# Reshaping a nanobody interface against a nuclear transport factor 2 family protein

The starting design is a nanobody (VHH) with no clearly defined position on its target, a nuclear transport factor 2 family protein from Cyanobacteriota. All structures and binding effects here are computed rather than measured, reflecting how a structure prediction model judges the interface.

Target sequence: MATATLLSQEIAEGQRLIDALNAADLSVDSALWNYVTEPETWRLMLTSPLHDREGSLKTYGEILSVFREVKPELKIDWTALVAVSPKYELIEGLRQIQQKWNLDLSGTRMTNTFVDRTWIEDAYIYQIK

Starting nanobody: QVQLQESGGGLVQPGGSLRLSCAASGFTFSDYASYWVRQAPEKGLEWVSTIKGDGSGIYYKDSVKGRFTVSRDNAKNTLYLQMNSLKPEDAAQYYCAASSYSNKEWRSYRGQGTQVTVSS

Backbone model:
Amino acid sequence: MATATLLSQEIAEGQRLIDALNAADLSVDSALWNYVTEPETWRLMLTSPLHDREGSLKTYGEILSVFREVKPELKIDWTALVAVSPKYELIEGLRQIQQKWNLDLSGTRMTNTFVDRTWIEDAYIYQIK
Amino acid sequence: QVQLQESGGGLVQPGGSLRLSCAASGFTFSDYASYWVRQAPEKGLEWVSTIKGDGSGIYYKDSVKGRFTVSRDNAKNTLYLQMNSLKPEDAAQYYCAASSYSNKEWRSYRGQGTQVTVSS
């Protein structure tokens, strides 16, 4: 089965969004592209302490507001954006890998791996904090 | 081509023992941490045990400590899981996996699994 390929332009645009979010004081602490098998697509997963203070709806809304204003315009589909808690199981598992193995996963391509109980088929990690 | 092939599964009574093997080829086995995961019907995958590439770090899920022993023979490119005092809740498809991290790439491989059935 052919999976959709994460392009270098999509990776570069994700970084531009992260930079813009931090410039807008949204304090993105973890970010990664994650391939999901249902519906077989890439999602850009973002965490911010805002999620746990103000809720997921407000956090996603703030992210979309920044996304719309980035110049030059991002070509990432806005429906690929996902806001989750910094305490989300996958994020905590990645944090534990960094601590247990004394690694910095920033810029890492991760494939075919269980992180705790979460299967990662394919992912690109910007940062895990 | 990378390959991990599990064997040694089967049917055993509660309290019985099985020894699983996992033959590795197509990569430098000693550079990889290896681990066992399992999946019971209609359940998610569950981590069981990990052993570092050189055999120095060995870790177990709490519910199998004292009953299961993971080991590796790097000369034979083989990972083992000795399972003693088996319980019905240990019944599952068991998968061997290996992973390494280098040059900003975390890669891992998993076999097709071997079935462990525990019945009275």
């Amino acid at each position: 089965m052919a999976t959709a390929t994460l392009l270098s332009q999509e990776i570069a645009e994700g970084q531009r969004l992260i930079d813009a979010l931090n410039a807008a004081d949204l304090s993105v602490d973890s970010a990664l592209w994650n391939y999901v098998t249902e519906p077989e697509t890439w999602r850009l997963m973002l965490t911010s302490p805002l999620h746990d203070r103000e809720g997921s709806l407000k956090t996603y809304g703030e992210i979309l507001s920044v996304f719309r204003e980035v110049k030059p315009e991002l070509k990432i589909d806005w429906t690929a954006l996902v806001a989750v808690s910094p305490k989300y199981e996958l994020i905590e598992g990645l944090r534990q890998i960094q601590q247990k193995w004394n690694l910095d996963l920033s810029g890492t391509r991760m494939t075919n791996t269980f992180v705790d109980r979460t299967w990662i088929e394919d992912a690109y990690i910007y940062q895990i904090k | 081509q990378v390959q991990l092939q599990e064997s040694g599964g089967g049917l055993v009574q509660p309290g019985g023992s099985l020894r699983l093997s996992c033959a590795a080829s197509g990569f430098t086995f000693s550079d990889y941490a290896s681990y066992w995961v399992r999946q019971a019907p209609e359940k998610g995958l569950e981590w069981v045990s990990t052993i570092k590439g050189d055999g120095s770090g060995i870790y177990y899920k709490d519910s199998v400590k004292g009953r299961f022993t993971v080991s590796r023979d790097n000369a034979k490119n083989t990972l083992y899981l000795q399972m003693n005092s088996l319980k019905p809740e240990d019944a599952a498809q068991y998968y061997c996996a290996a992973s390494s991290y280098s040059n900003k790439e975390w890669r891992s491989y998993r076999g097709q699994g071997t079935q462990v059935t525990v019945s009275s």

Numbering runs sequentially along each chain, without an antibody scheme. Target residues are always labelled as such, and all others belong to the nanobody. Each variant is made from the template, the best design so far, and compared with it.

## The CDR loops

The first variant, Y101F/R107E/Y109D, changes CDR3 residues whose partners are unknown in the unplaced starting design. Predicted affinity falls. The variant has no dependable placement either, so contacts cannot show whether the added negative charge or the altered aromatic side chains matter. The starting design remains the template.

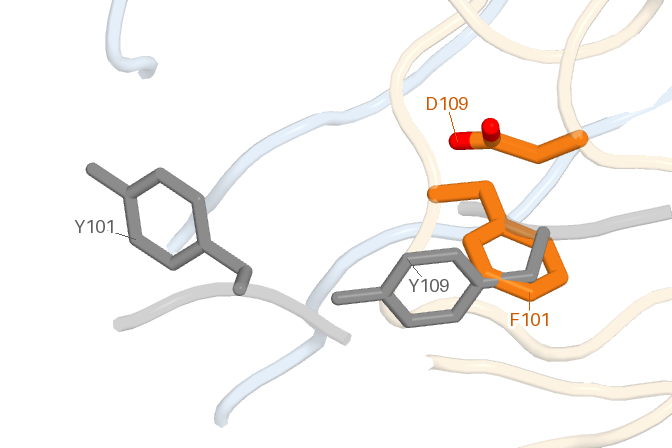
Y101F and Y109D are shown with the old binder laid onto the new pose, old side chains gray and new ones orange, while target residues, otherwise blue, are too distant to appear. Only one of the repeated predictions is pictured each time, with dashes for its possible hydrogen bonds; the text counts only contacts that most of the models share.

D31K/A33I/T50W reverses a charge in CDR1 and enlarges a side chain in each of CDR1 and CDR2. Again, the old residues have no assignable contacts. This variant is predicted to bind better and becomes the template.

The nanobody now has a defined position. I33 and W50 both rest against target W101, in a helix, while K31 finds no consistent partner. Larger nonpolar side chains plausibly help by covering the target's indole ring, although this variant alone cannot divide the credit.

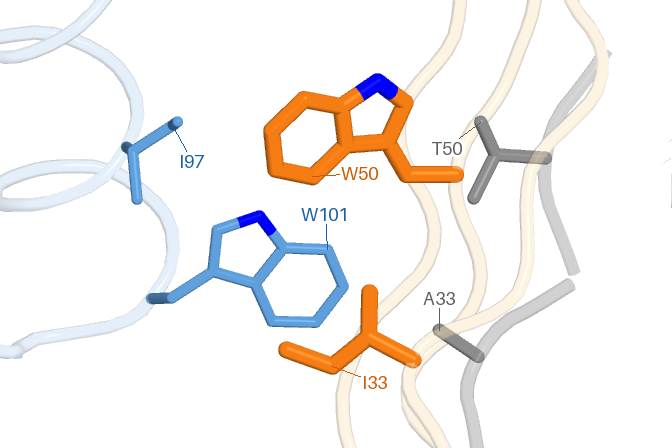
T50W and A33I appear beside target I97 and W101.

I33A/G57K/S108Y involves all three loops. I33 in CDR1 lies against target W101, G57 in CDR2 grazes it, and S108 in CDR3 contacts and hydrogen-bonds to target T113. Computed binding goes down sharply, and the template is kept. The model cannot place this variant reliably. Alanine may leave the target's ring uncovered, or tyrosine may crowd a site that suits serine.

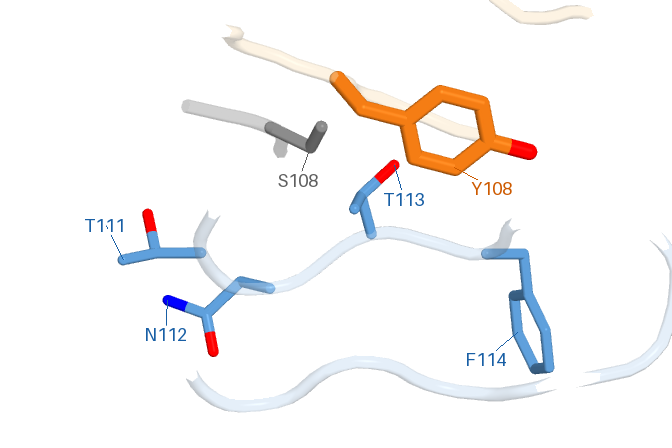
S108Y is shown with target T111, N112, T113 and F114.

Next comes Y35F/K52D/Y101F. Y35 in CDR1 brushes target T113 and F114, and K52 in CDR2 leans on target W101. Y101 in CDR3 nestles against target L103 and T108, hydrogen-bonding to that threonine and to the backbone of target D104.

Predicted affinity decreases, and the pose becomes uncertain. Phenylalanine cannot supply tyrosine's side-chain hydrogen bonds, which could contribute in both variants carrying Y101F. Aspartate also lacks the long aliphatic stretch that lysine can lay across a ring.

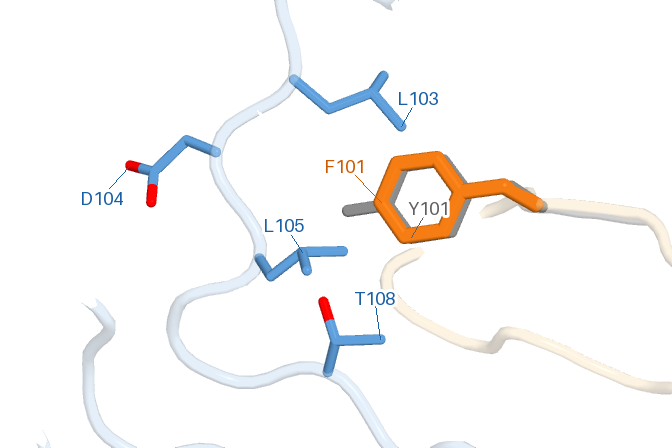
Y101F is shown among target L103, D104, L105 and T108.

## CDR3 and the target strand

E105V/W106S/S108I alters the part of CDR3 that runs along a target strand. E105 skims target R109, and S108 hydrogen-bonds to target T113. W106 presses against target I97, L103, M110 and T113 and hydrogen-bonds to that threonine, while its backbone pairs with those of target R109 and T111.

The variant is predicted to bind much worse, with no placement firm enough to read contacts from. Serine at 106 probably gives up useful nonpolar contact, and isoleucine at 108 has no hydroxyl to offer.

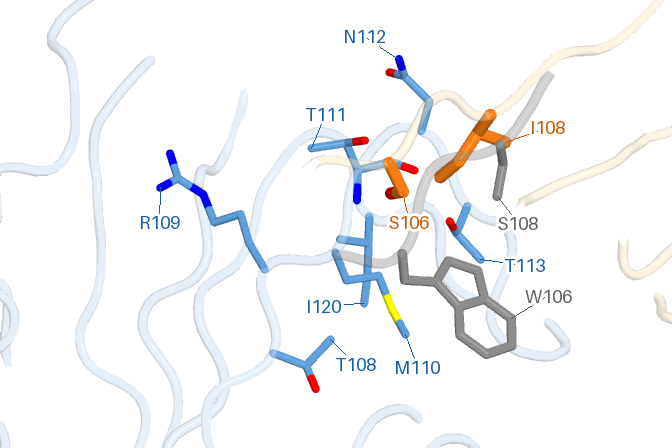
W106S and S108I, laid onto the template's pose, are shown with target residues T108 through T113 and I120.

In W50T/S102P/K104R, the CDR2 change replaces a partner of target W101. Within CDR3, S102 has no regular contact. K104 lies over target G107, hydrogen-bonds to the backbone of target D104 and S106, and pairs its own backbone with that of target R109.

Predicted affinity falls steeply, and the nanobody's position is unresolved. Possible causes include the smaller side chain at 50, a loop constrained by proline, and a poor fit for arginine's broader tip.

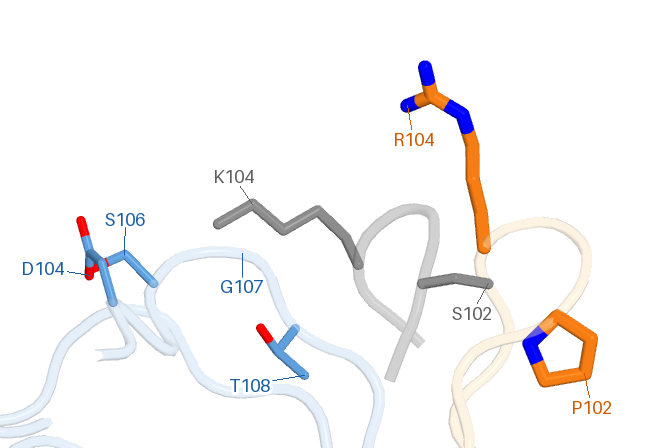
K104R and S102P, laid onto the template's pose, appear with target D104, S106, G107 and T108.

Y101Q/W106Q/R107H stays within CDR3. Y101 meets target L103, D104 and T108, W106 covers the patch around target M110, and R107 only grazes target T111. A large decrease in predicted affinity follows, so the template again stands. No trustworthy pose emerges. Glutamine can form hydrogen bonds, but it is probably a poor partner for the target's leucine and methionine side chains.

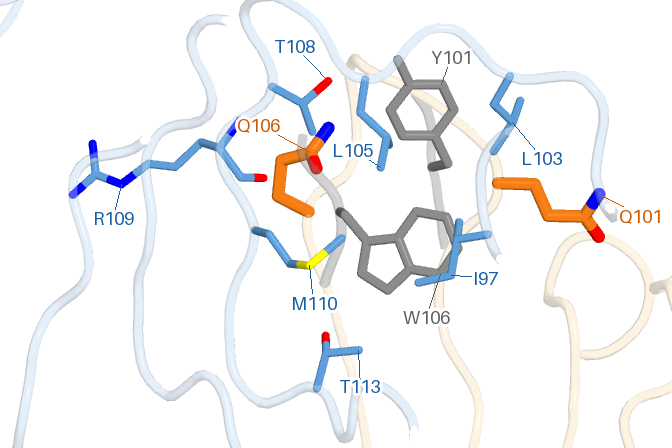
W106Q and Y101Q, laid onto the template's pose, are shown with target residues including I97, L103, T108, M110 and T113.

## CDR2 and the target helix

W50T/G53S/G57E is confined to CDR2, where W50 rests on target W101, G57 brushes it, and G53 has no steady partner. Computed binding goes down, and the variant lacks a well-defined pose. Removing the large ring may loosen contact with the helix, though that effect cannot be separated here from replacing the glycines.

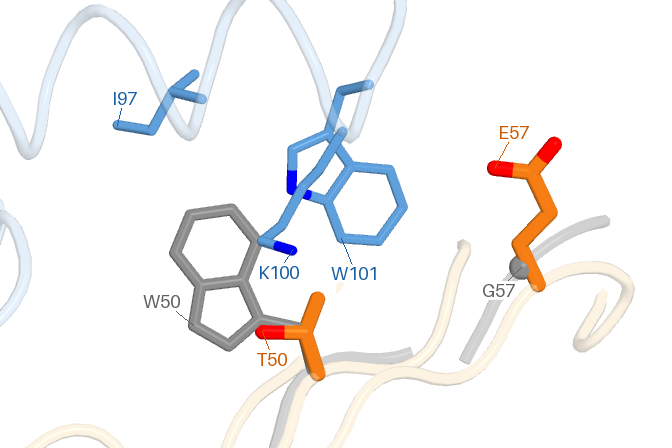
W50T and G57E, laid onto the template's pose, appear near target I97, K100 and W101.

Y35L/W50T/Y59M replaces three aromatic residues. Y35 lightly touches target T113 and F114, while W50 and Y59 in CDR2 lie against target W101 and K100, respectively. The variant is predicted to bind worse. Its contacts cannot be assigned, but flat rings may cover this part of the helix better than their replacements.

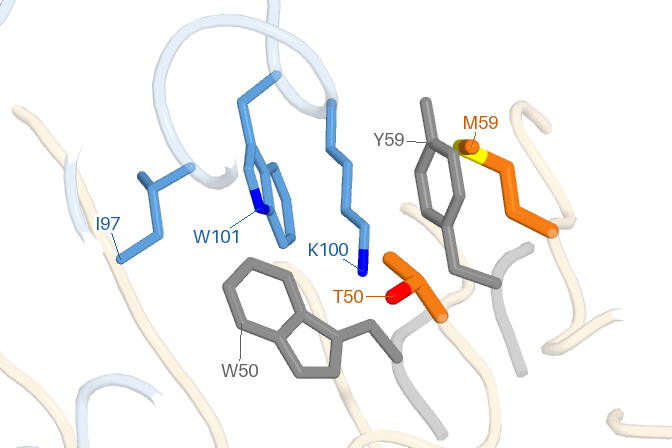
W50T and Y59M are shown with target I97, K100 and W101.

W50T/G57E/I58M changes two neighbours of target W101, along with I58, a CDR2 residue without a lasting contact. Predicted affinity decreases, and the placement is unreliable. The shared W50T is a reasonable suspect, though it still comes with other changes.

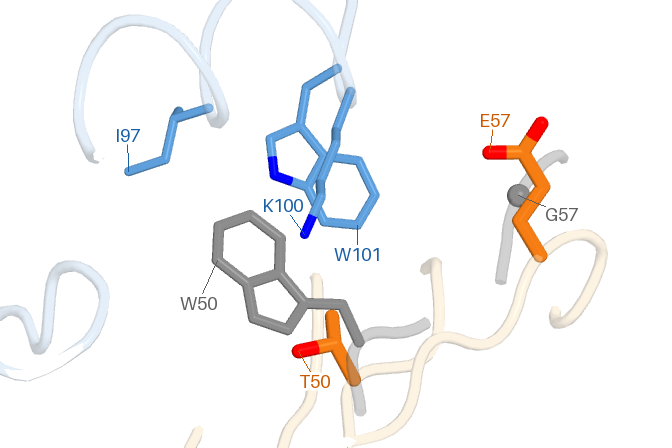
W50T and G57E appear alongside target I97, K100 and W101.

In K52L/Y59I/S99Y, the outgoing K52 and Y59 contact target W101 and K100, respectively, while S99 in CDR3 has no consistent partner. Computed binding goes down a long way, leaving no clear pose. Branched side chains may fit the helix poorly, or tyrosine may need more room than position 99 offers. Added hydrophobicity is evidently not enough by itself.

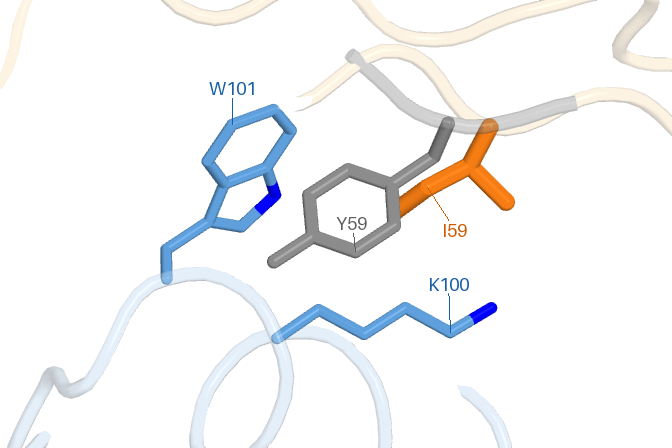
Y59I is shown next to target K100 and W101.

W50T alone returns this partner of target W101 to its starting identity. Predicted affinity falls, which isolates a preference for tryptophan over threonine.

T50 still touches target W101, and the losses appear in the framework. E46 loses its salt bridge to target R117, W47 leaves target D116, and K61 is no longer near the like-charged target R117. That last shift should be favorable, but apparently does not compensate. The bulk of W50 may help set the angle of the whole nanobody, consistent with the decline in every variant carrying W50T.

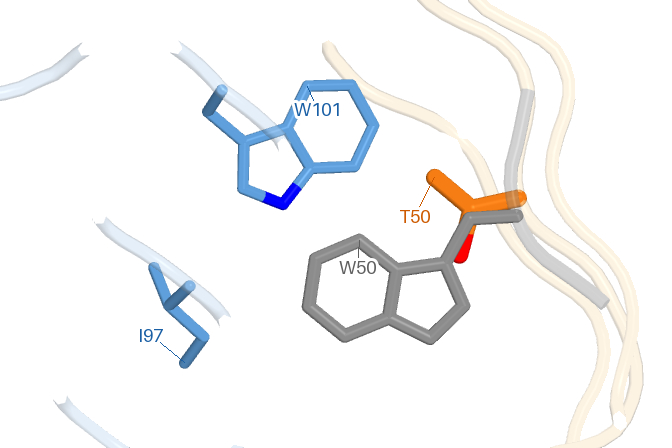
W50T is shown with target I97 and W101.

W50T/G57E/S99A again alters the CDR2 residues beside target W101, and removes the hydroxyl from the unengaged S99. This variant is predicted to bind worse, and the template keeps its CDR2. The pose is indeterminate. Since W50T alone could account for the decline, little can be inferred about its companions.

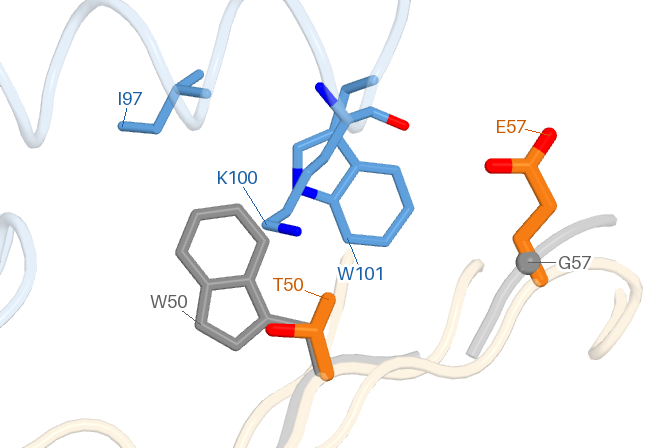
W50T and G57E are laid onto the template's pose beside target I97, K100 and W101.

## CDR3 between helix and strand

W106L is a single CDR3 change. The tryptophan contacts target I97, L103, M110 and T113, hydrogen-bonds to that threonine, and pairs through its backbone with target R109 and T111. Predicted affinity rises greatly, and the variant becomes the template.

L106 keeps the backbone pairing and the contact with target M110 and T113. It gives up target I97, target L103 and the hydrogen bond to target T113, but reaches target W101. Elsewhere, Y35 settles against target W101 and F114, and A97 in CDR3 meets target F114. A smaller side chain that is still nonpolar probably lets the surfaces close together. This also fits the declines with polar serine and glutamine, although neither was tried alone.

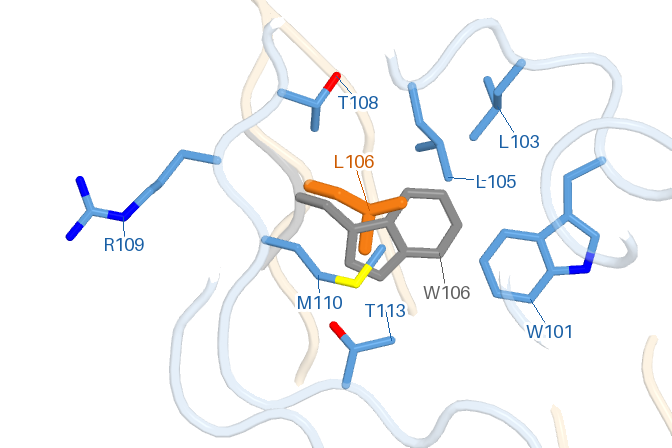
W106L is shown amid target residues including W101, L103, R109, M110 and T113.

R107S removes a positive charge from a CDR3 residue that just skims target T111. Computed binding is essentially unchanged, so the template retains R107. Serine makes the same glancing contact. W47 gains target W101 while losing target Q96, target I97 and a hydrogen bond to the backbone of target F114, and the S108 backbone gains a hydrogen bond to target N112. These shifts may offset one another, and the arginine appears to contribute little.

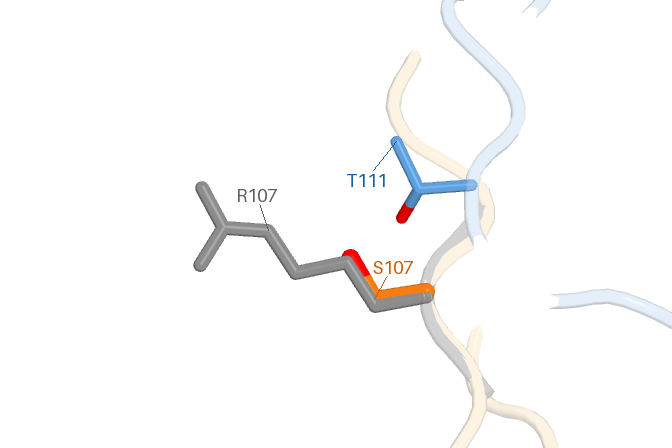
R107S appears beside target T111.

G53S/G57E/E105I combines CDR2 and CDR3 changes. Neither glycine has a steady contact in this template, and E105 lightly brushes target T108 and R109. The variant is predicted to bind better, and all three changes are carried forward.

S53 remains unengaged, E57 grazes target K100, and I105 keeps the same light contacts. Farther away, V37 and A97 reach target W119, and S108 hydrogen-bonds to the backbone of target T111. Meanwhile Y35 leaves target F114, and W47 leaves target Q96 and I97.

The local contacts do not clearly explain the gain. Attraction between E57 and target K100, or a small repositioning of the nanobody, may contribute, but no single change can be credited. Earlier variants with G53S or G57E all carried W50T, so their results were weak evidence against either change.

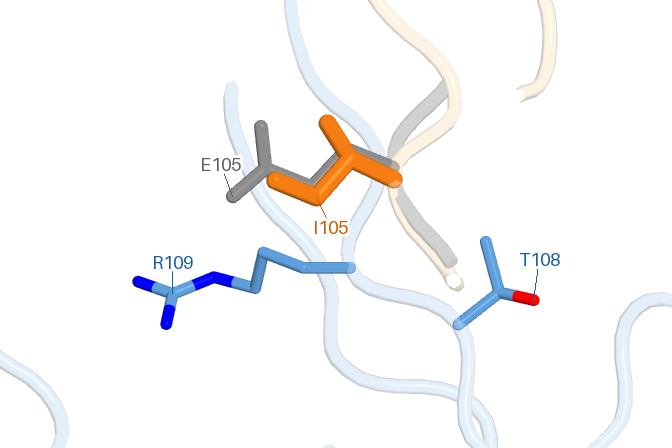
E105I is shown with target T108 and R109.

## The whole interface

The best design overall carries D31K/A33I/T50W/G53S/G57E/E105I/W106L. It is predicted to bind far better than the starting design, and its interface is modelled with confidence.

Final nanobody: QVQLQESGGGLVQPGGSLRLSCAASGFTFSKYISYWVRQAPEKGLEWVSWIKSDGSEIYYKDSVKGRFTVSRDNAKNTLYLQMNSLKPEDAAQYYCAASSYSNKILRSYRGQGTQVTVSS

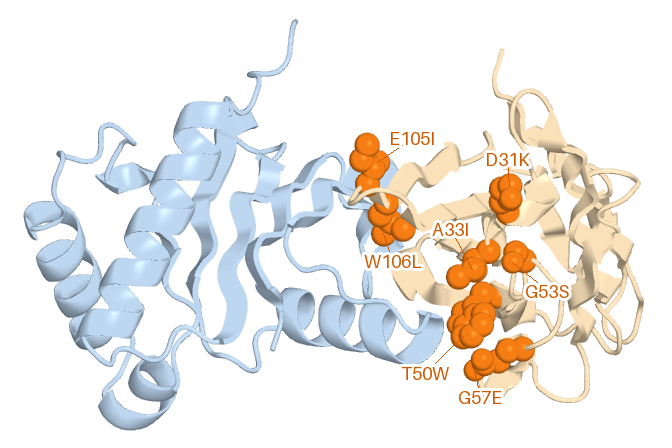
The final complex shows the target in pale blue and the nanobody in pale orange, with side chains that differ from the start as orange spheres.

The predictions favor a largely nonpolar enclosure for target W101, formed by I33, Y35, W47, W50, S99 and L106. The firmest evidence comes from single changes: position 50 prefers bulky tryptophan to threonine, while position 106 prefers compact leucine to tryptophan.

Along the target's strand and adjoining loop, the favored design pairs the backbones of K104 and L106 with target R109. It also keeps a hydrogen-bonding tyrosine at 101 and a small, polar serine at 108, though the side chains at 101, 104 and 108 were only changed in combinations. The framework contributes too, with nonpolar V37 and L45 covering target F114 and W119. Position 107 appears tolerant, accepting arginine or serine.

The predictions argue against shrinking position 50 to threonine or restoring tryptophan's bulk at 106. More tentatively, they disfavor polar residues at 106, large side chains at 108, alanine at 33, and removal of the hydroxyl from the nanobody's Y101.